The target is a DUF1857 family protein from Acinetobacter.

Target sequence: MTKFELEIRYPQHLNASDAEQLGIMTAEDVLSQFDAVPWRRLQMQQLRMEGSSTSLTITGQQPRQSMRLTMNAYTDSDQLEFRMESDIEIVTSKKDMFGLLNRKIKDYVAFKKLNQDQAREYLKNFVDGQVELLTQKYQQNK

Starting minibinder sequence: ELTASERLIEIELSQIEDEAFRQEIASFVREAAAGGSISEAISNFAEKSPSDRVSAYFDSEADFRERLRDLVQAARQ

Backbone model:
């Protein structure tokens, strides 16, 4: 059974060391924690105090990969907006029109402008070990 | 050894392929993390950043400012 380490940063967490370590938990518990976060209330708190973005950082044990979901408080939308960063590496080799390979370029799975349902879906893909699905989604949107 | 959060910050910065812009952001983050008003520092830096450079990597001016704040606060110990 794969376990995950979960960290949450709230708007009042002004320094890196202030983030809350929620400990090691199952995939199901990670999703429950995401659902329990009062995202709208925290958006208003962040704007009021000009605080840190609320974010969840999830680190798997095997493979040891991490993703972070961050809520963008300064959005024009009525829907909550999220972004995702990760260390899920994509190795890309692109050939020019003459068939020569470009140098190896490290790229990483990342998403912008996710609504809350999409953020949850991508989190679920990650904690269920479906990292290839995330990779495919990322490459389709490049 | 880097924490997951520190590693993700380095990866985020590495995705800015414009090396000059990346170095400007990295230098800014380092200086702003050392002290002073974060909001004032961000406003000054963001106002000096050309909009076409910003739009290449960030969704909007607000997105840029919010992500700068996150980077500075993550660099503060």
């Amino acid at each position: 059974m794969t376990k995950f380490e979960l960290e949450i940063r709230y708007p009042q967490h002004l320094n890196a060391s202030d983030a809350e370590q929620l400990g090691i938990m199952t995939a199901e518990d990670v999703l429950s924690q995401f659902d329990a976060v009062p995202w709208r209330r925290l958006q208003m708190q962040q704007l009021r105090m000009e605080g840190s973005s609320t974010s969840l950082t999830i680190t798997g044990q095997q493979p040891r990969q991490s993703m972070r979901l961050t809520m963008n408080a300064y959005t024009d939308s009525d829907q909550l907006e999220f972004r995702m960063e990760s260390d899920i590496e994509i190795v890309t080799s692109k050939k020019d029109m003459f068939g020569l390979l470009n140098r190896k370029i490290k790229d990483y799975v990342a998403f912008k402008k996710l609504n809350q349902d999409q953020a949850r879906e991508y989190l679920k893909n990650f904690v269920d070990g479906q990292v290839e699905l995330l990779t495919q989604k990322y490459q389709q949107n490049k | 050894e880097l924490t997951a959060s520190e590693r993700l910050i380095e990866i985020e910065l590495s995705q800015i392929e414009d090396e000059a812009f990346r170095q400007e952001i990295a230098s800014f983050v380092r200086e702003a993390a050392a002290g002073g008003s974060i909001s004032e520092a961000i406003s000054n830096f963001a106002e000096k950043s050309p909009s076409d450079r910003v739009s290449a990597y960030f969704d909007s001016e607000a997105d840029f400012r919010e992500r700068l704040r996150d980077l500075v606060q993550a660099a503060r110990q």

All structures and binding effects described here are computed predictions rather than measurements.

Is the E12Q candidate predicted to bind more poorly than the starting design, our first baseline? No, about equally. In the binder's first helix, E12 forms a salt bridge with target R68 but lies near the like-charged target E85. Glutamine gives up both the attraction and the repulsion and rests against E85, so the effects may cancel. The baseline stays.

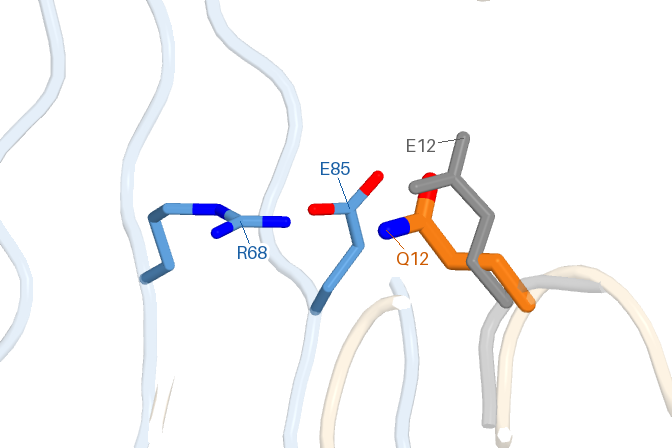
E12Q beside target R68 and E85, with the old side chain gray, the new one orange and target residues blue, as in every close-up. In every panel, a dashed line is a polar contact in that particular model; only those that persist from model to model count as bonds in the text.

Which way, if any, does R67W/Q73H move predicted binding? Downward. Both swaps lie in the fifth helix. R67 packs against target R83, which tryptophan only grazes. Histidine keeps Q73's hydrogen bond to target S52 and reaches target R9, but loses the backbone bond to target A16. Neither swap can be blamed alone, and both are dropped.

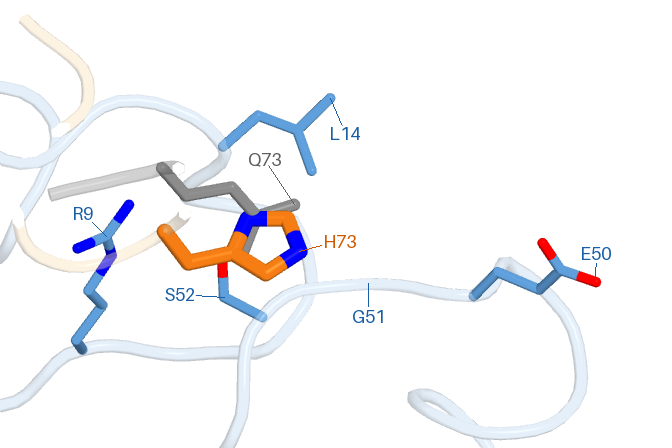
Q73H with target R9, L14, E50, G51 and S52.

Does S14A give better predicted affinity than the baseline? No, about the same. Neither serine nor alanine makes lasting contact with the target from this first-helix position, which probably explains the indifference. S14 stays.

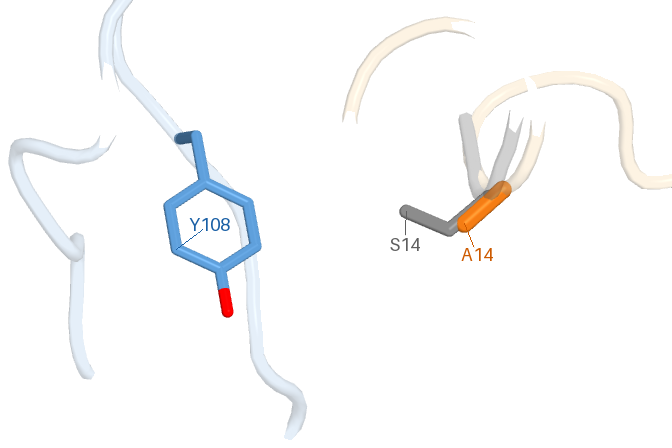
S14A and target Y108.

Is predicted binding increased, decreased or unchanged by I9V/E66Q? Increased. I9, in the first helix, only brushes target R68, and valine has no regular contact. In the fifth helix, Q66 keeps E66's hydrogen bonds to target Q46 and S53, and trades those to the target backbone at A73 and Y74 for one at G51. An uncharged amide that can both donate and accept hydrogen bonds may suit this polar patch, though its effect cannot be separated from that of I9V. Both swaps enter the baseline.

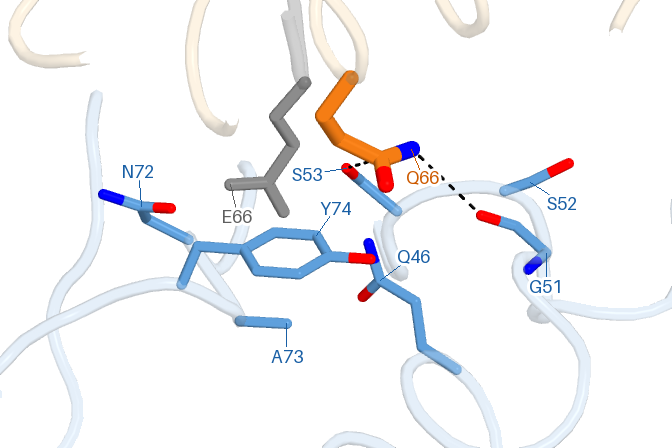
E66Q among target Q46, G51, S52, S53, N72, A73 and Y74.

Is E12V/A62I expected to be a stronger binder? No, a much weaker one. V12 packs against target E85, and I62, in the fifth helix, meets target Y74 as alanine does. However, binder Q66 loses its bond to target Q46, and binder D70 loses part of its hold on target S53. Since E12Q is tolerated, crowding by the larger I62 is a plausible but unproven cause. Neither swap is kept.

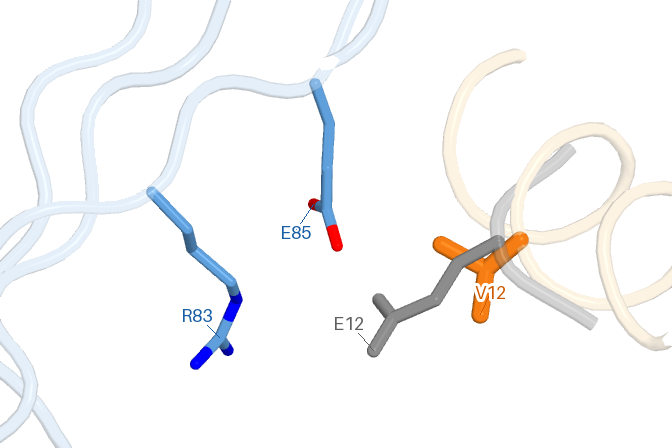
E12V near target R83 and E85.

Is L8F a poorer binder in the predictions? No, an equivalent one. L8, in the first helix, lies against target R68 and S86, and phenylalanine extends that contact to target S66, M67 and E85. The site seems to have room for a ring without rewarding it, so leucine remains.

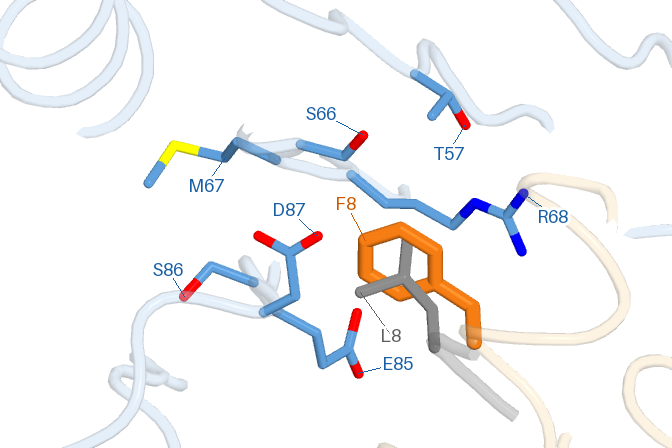
L8F with target T57, S66, M67, R68 and E85 to D87.

In what direction, if any, does Q66Y shift modelled binding? Downward. Tyrosine packs on target N72 and hydrogen-bonds to target R83, but gives up glutamine's bonds to target Q46, S53 and G51. Binder A62 also loses contact with target Y74. This polar patch appears better served by a slim, flexible side chain than a rigid ring, and Q66 stays.

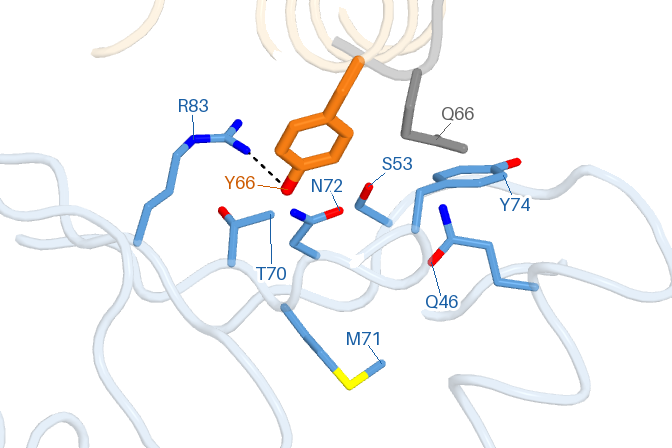
Q66Y with target Q46, S53, T70 to N72, Y74 and R83.

Does Q73L bring better computed affinity? Yes, better. Leucine replaces glutamine's hydrogen bond to target S52 with packing, while preserving contact with target L14 and the backbone bond to target A16. Nearby, binder R76 gains a bond to the target's L14 backbone and binder R67 pairs with target E85. A nonpolar side chain may nestle against these loops more easily than an amide that must shed water. Q73L joins the baseline.

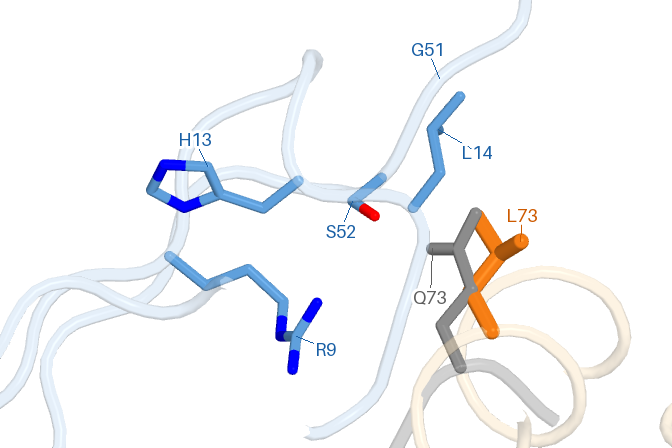
Q73L with target R9, H13, L14, G51 and S52.

Does S5A raise, lower or preserve predicted binding? It preserves it. S5, early in the first helix, hydrogen-bonds to target E7, whereas alanine only skims E7 and target R68. That bond seems to be worth little, perhaps because water can substitute. The baseline keeps S5.

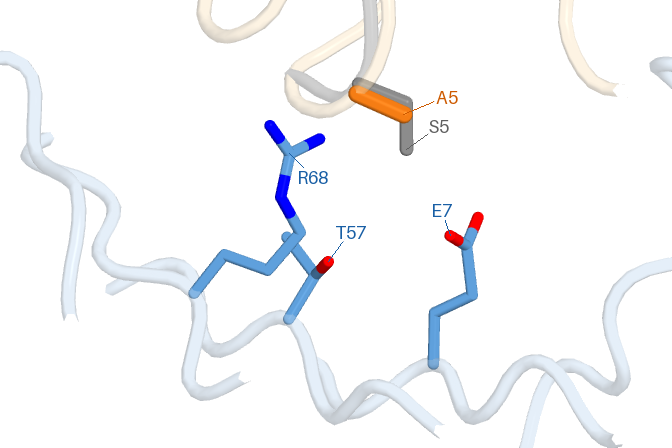
S5A near target E7, T57 and R68.

Is R76D predicted to bind more strongly? No, more weakly. From the binder's tail, R76 hydrogen-bonds to target N15 and to the target backbone at L14 and A16. Aspartate merely rests on A16, and more distant salt bridges to target K112 and E85 also disappear. It probably lacks the reach and hydrogen-bond donors to hold this loop, so R76 stays.

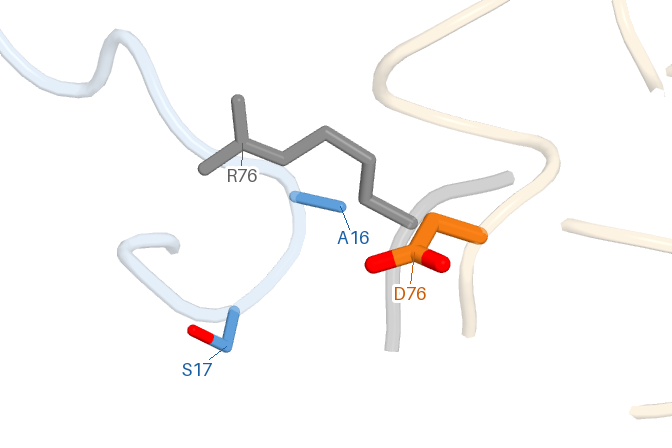
R76D near target A16 and S17, with the old binder laid onto the new pose.

Is E19V/L73E modelled as a poorer binder? Yes, far poorer. Position 19, in the second helix, stays clear of the target with either residue. E73 gains a salt bridge to target R9 and a hydrogen bond to target S52, but leucine's packing on S52 goes, as does binder D70's on target S53. Burying a charge beside target L14 may cost more than the new bonds repay, although E19V could also contribute. Both are discarded.

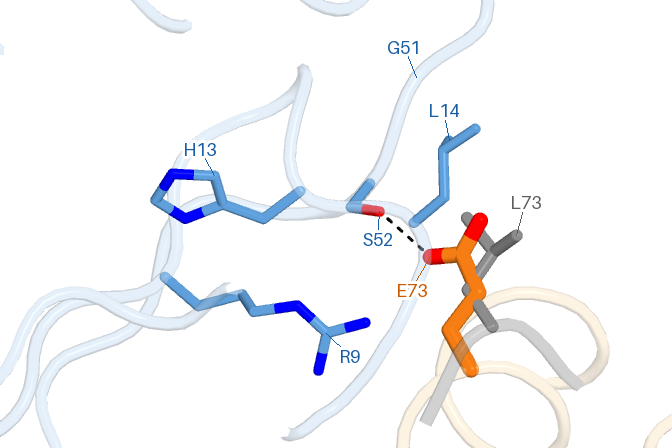
L73E with target R9, H13, L14, G51 and S52.

Which way, if any, does A74I push predicted binding? Neither way. Alanine, late in the fifth helix, makes only glancing contact with target R9 and A16, and isoleucine does little more, just reaching target R68. The added bulk apparently finds nothing to fill, and A74 remains.

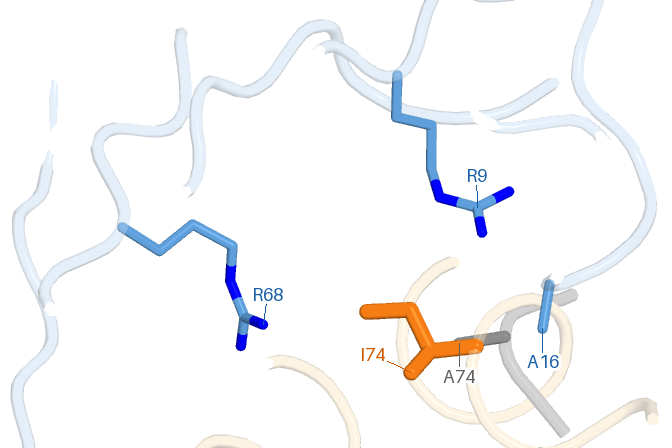
A74I near target R9, A16 and R68.

Does I11T/Q15V improve the expected affinity? No, it is poorer. In the first helix, I11 packs on target D87 and Y108. Threonine keeps these neighbours and adds a hydrogen bond to the target's S86 backbone, while V15 loses Q15's faint contact with target D107 and Y108. Less nonpolar surface against Y108 could explain the drop, but the swaps are not tested separately. Neither is kept.

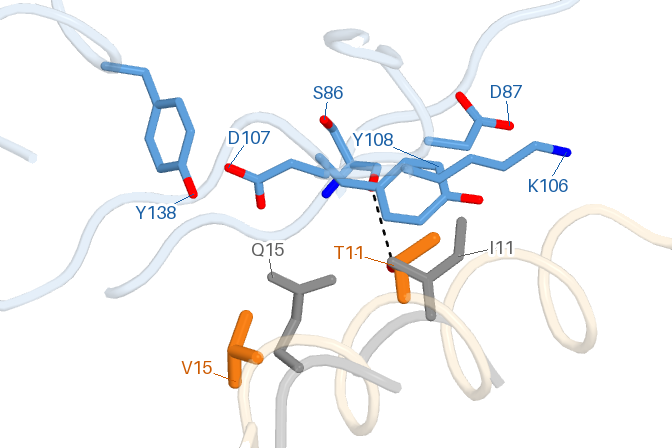
I11T/Q15V with target S86, D87, K106 to Y108 and Y138.

Is computed binding increased, decreased or unchanged with I11E/E12R? Greatly decreased. The candidate has no reliable placement on the target, so its contacts cannot be read. Judging from the baseline, E11 would put a negative charge against target D87, and R12 would turn the salt bridge with target R68 into a repulsion. Either might be responsible, and the baseline stands.

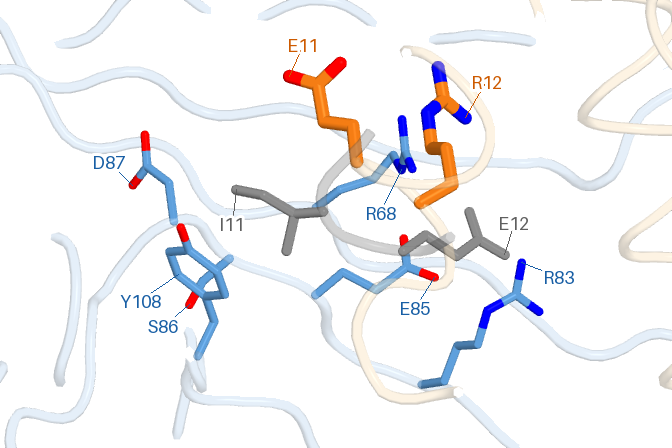
I11E/E12R laid onto the earlier design's pose, with target R68, R83, E85 to D87 and Y108.

Is D63I a stronger binder by prediction? No, it does about as well. In the fifth helix, aspartate hardly reaches target R83 and isoleucine hardly reaches target Y74, so the position seems too peripheral to matter much. D63 stays.

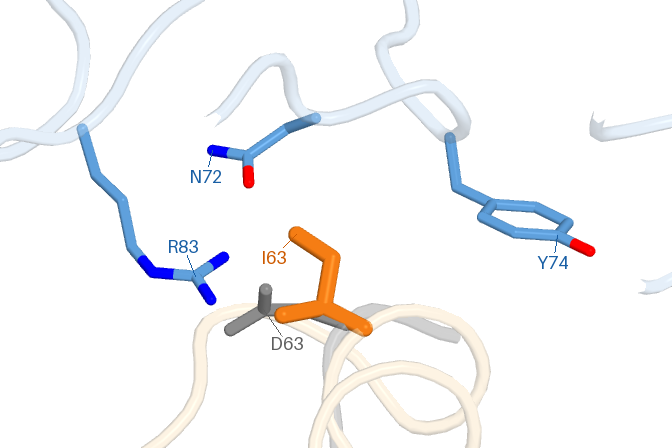
D63I near target N72, Y74 and R83.

Is A4F/E19P predicted to bind more poorly? Yes, more poorly. A4, in the first helix, only skims the target, whereas phenylalanine packs on target T57, S66, R68, S86 and D87. Meanwhile binder S5, R7 and L8 lose contacts with target E7, S66 and S86, respectively. The ring may displace its neighbours, or P19, though away from the target, may strain the second helix. Both are dropped.

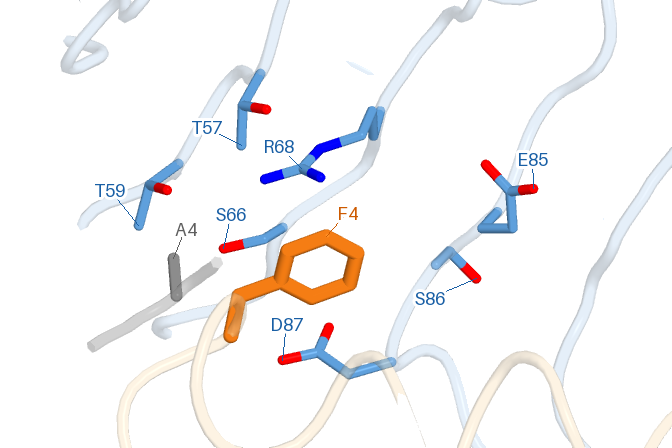
A4F with target T57, T59, S66, R68 and E85 to D87.

The best design overall carries I9V/E66Q/Q73L and is predicted to bind far better than the start, with a confidently modelled interface.

Final sequence: ELTASERLVEIELSQIEDEAFRQEIASFVREAAAGGSISEAISNFAEKSPSDRVSAYFDSEADFRQRLRDLVLAARQ

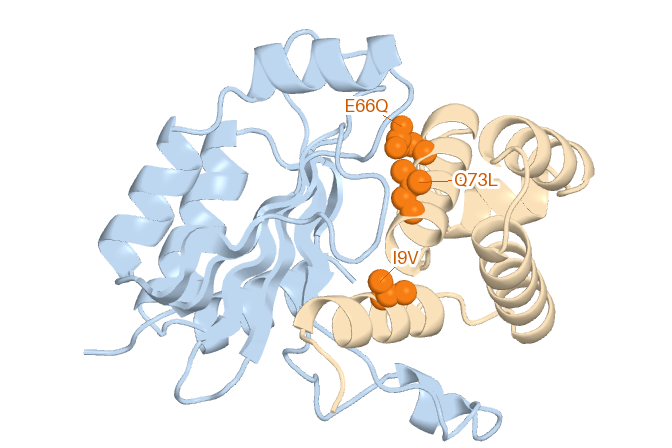
The final complex, with the target pale blue, the binder pale orange and side chains that differ from the start as orange spheres.

The predictions favor a binder that holds this target with its first and fifth helices and its tail. In the first helix, they favor leucine or phenylalanine at 8 against target R68 and S86, and probably a nonpolar residue at 11 against target Y108. Binder R7 pairs with target D87, and position 12 accepts glutamate or glutamine.

In the fifth helix, the clearest preference is leucine at 73, against target L14 and S52. Position 66 does best with a flexible polar side chain near target Q46, in the form of glutamine introduced alongside V9. Binder R67, R69 and D70 complement the charges of target E85, E50 and R83, respectively. In the tail, arginine at 76 holds the target loop from L14 to A16.

The predictions argue against tyrosine at 66 and aspartate at 76. Less certainly, because the swaps come in pairs, they also disfavor bulk at 4, 62 or 67, polar residues at 11, arginine at 12, and histidine or glutamate at 73. The swaps tried at 5, 14, 63 and 74 make little difference, and extra contacts alone do not reliably improve predicted binding.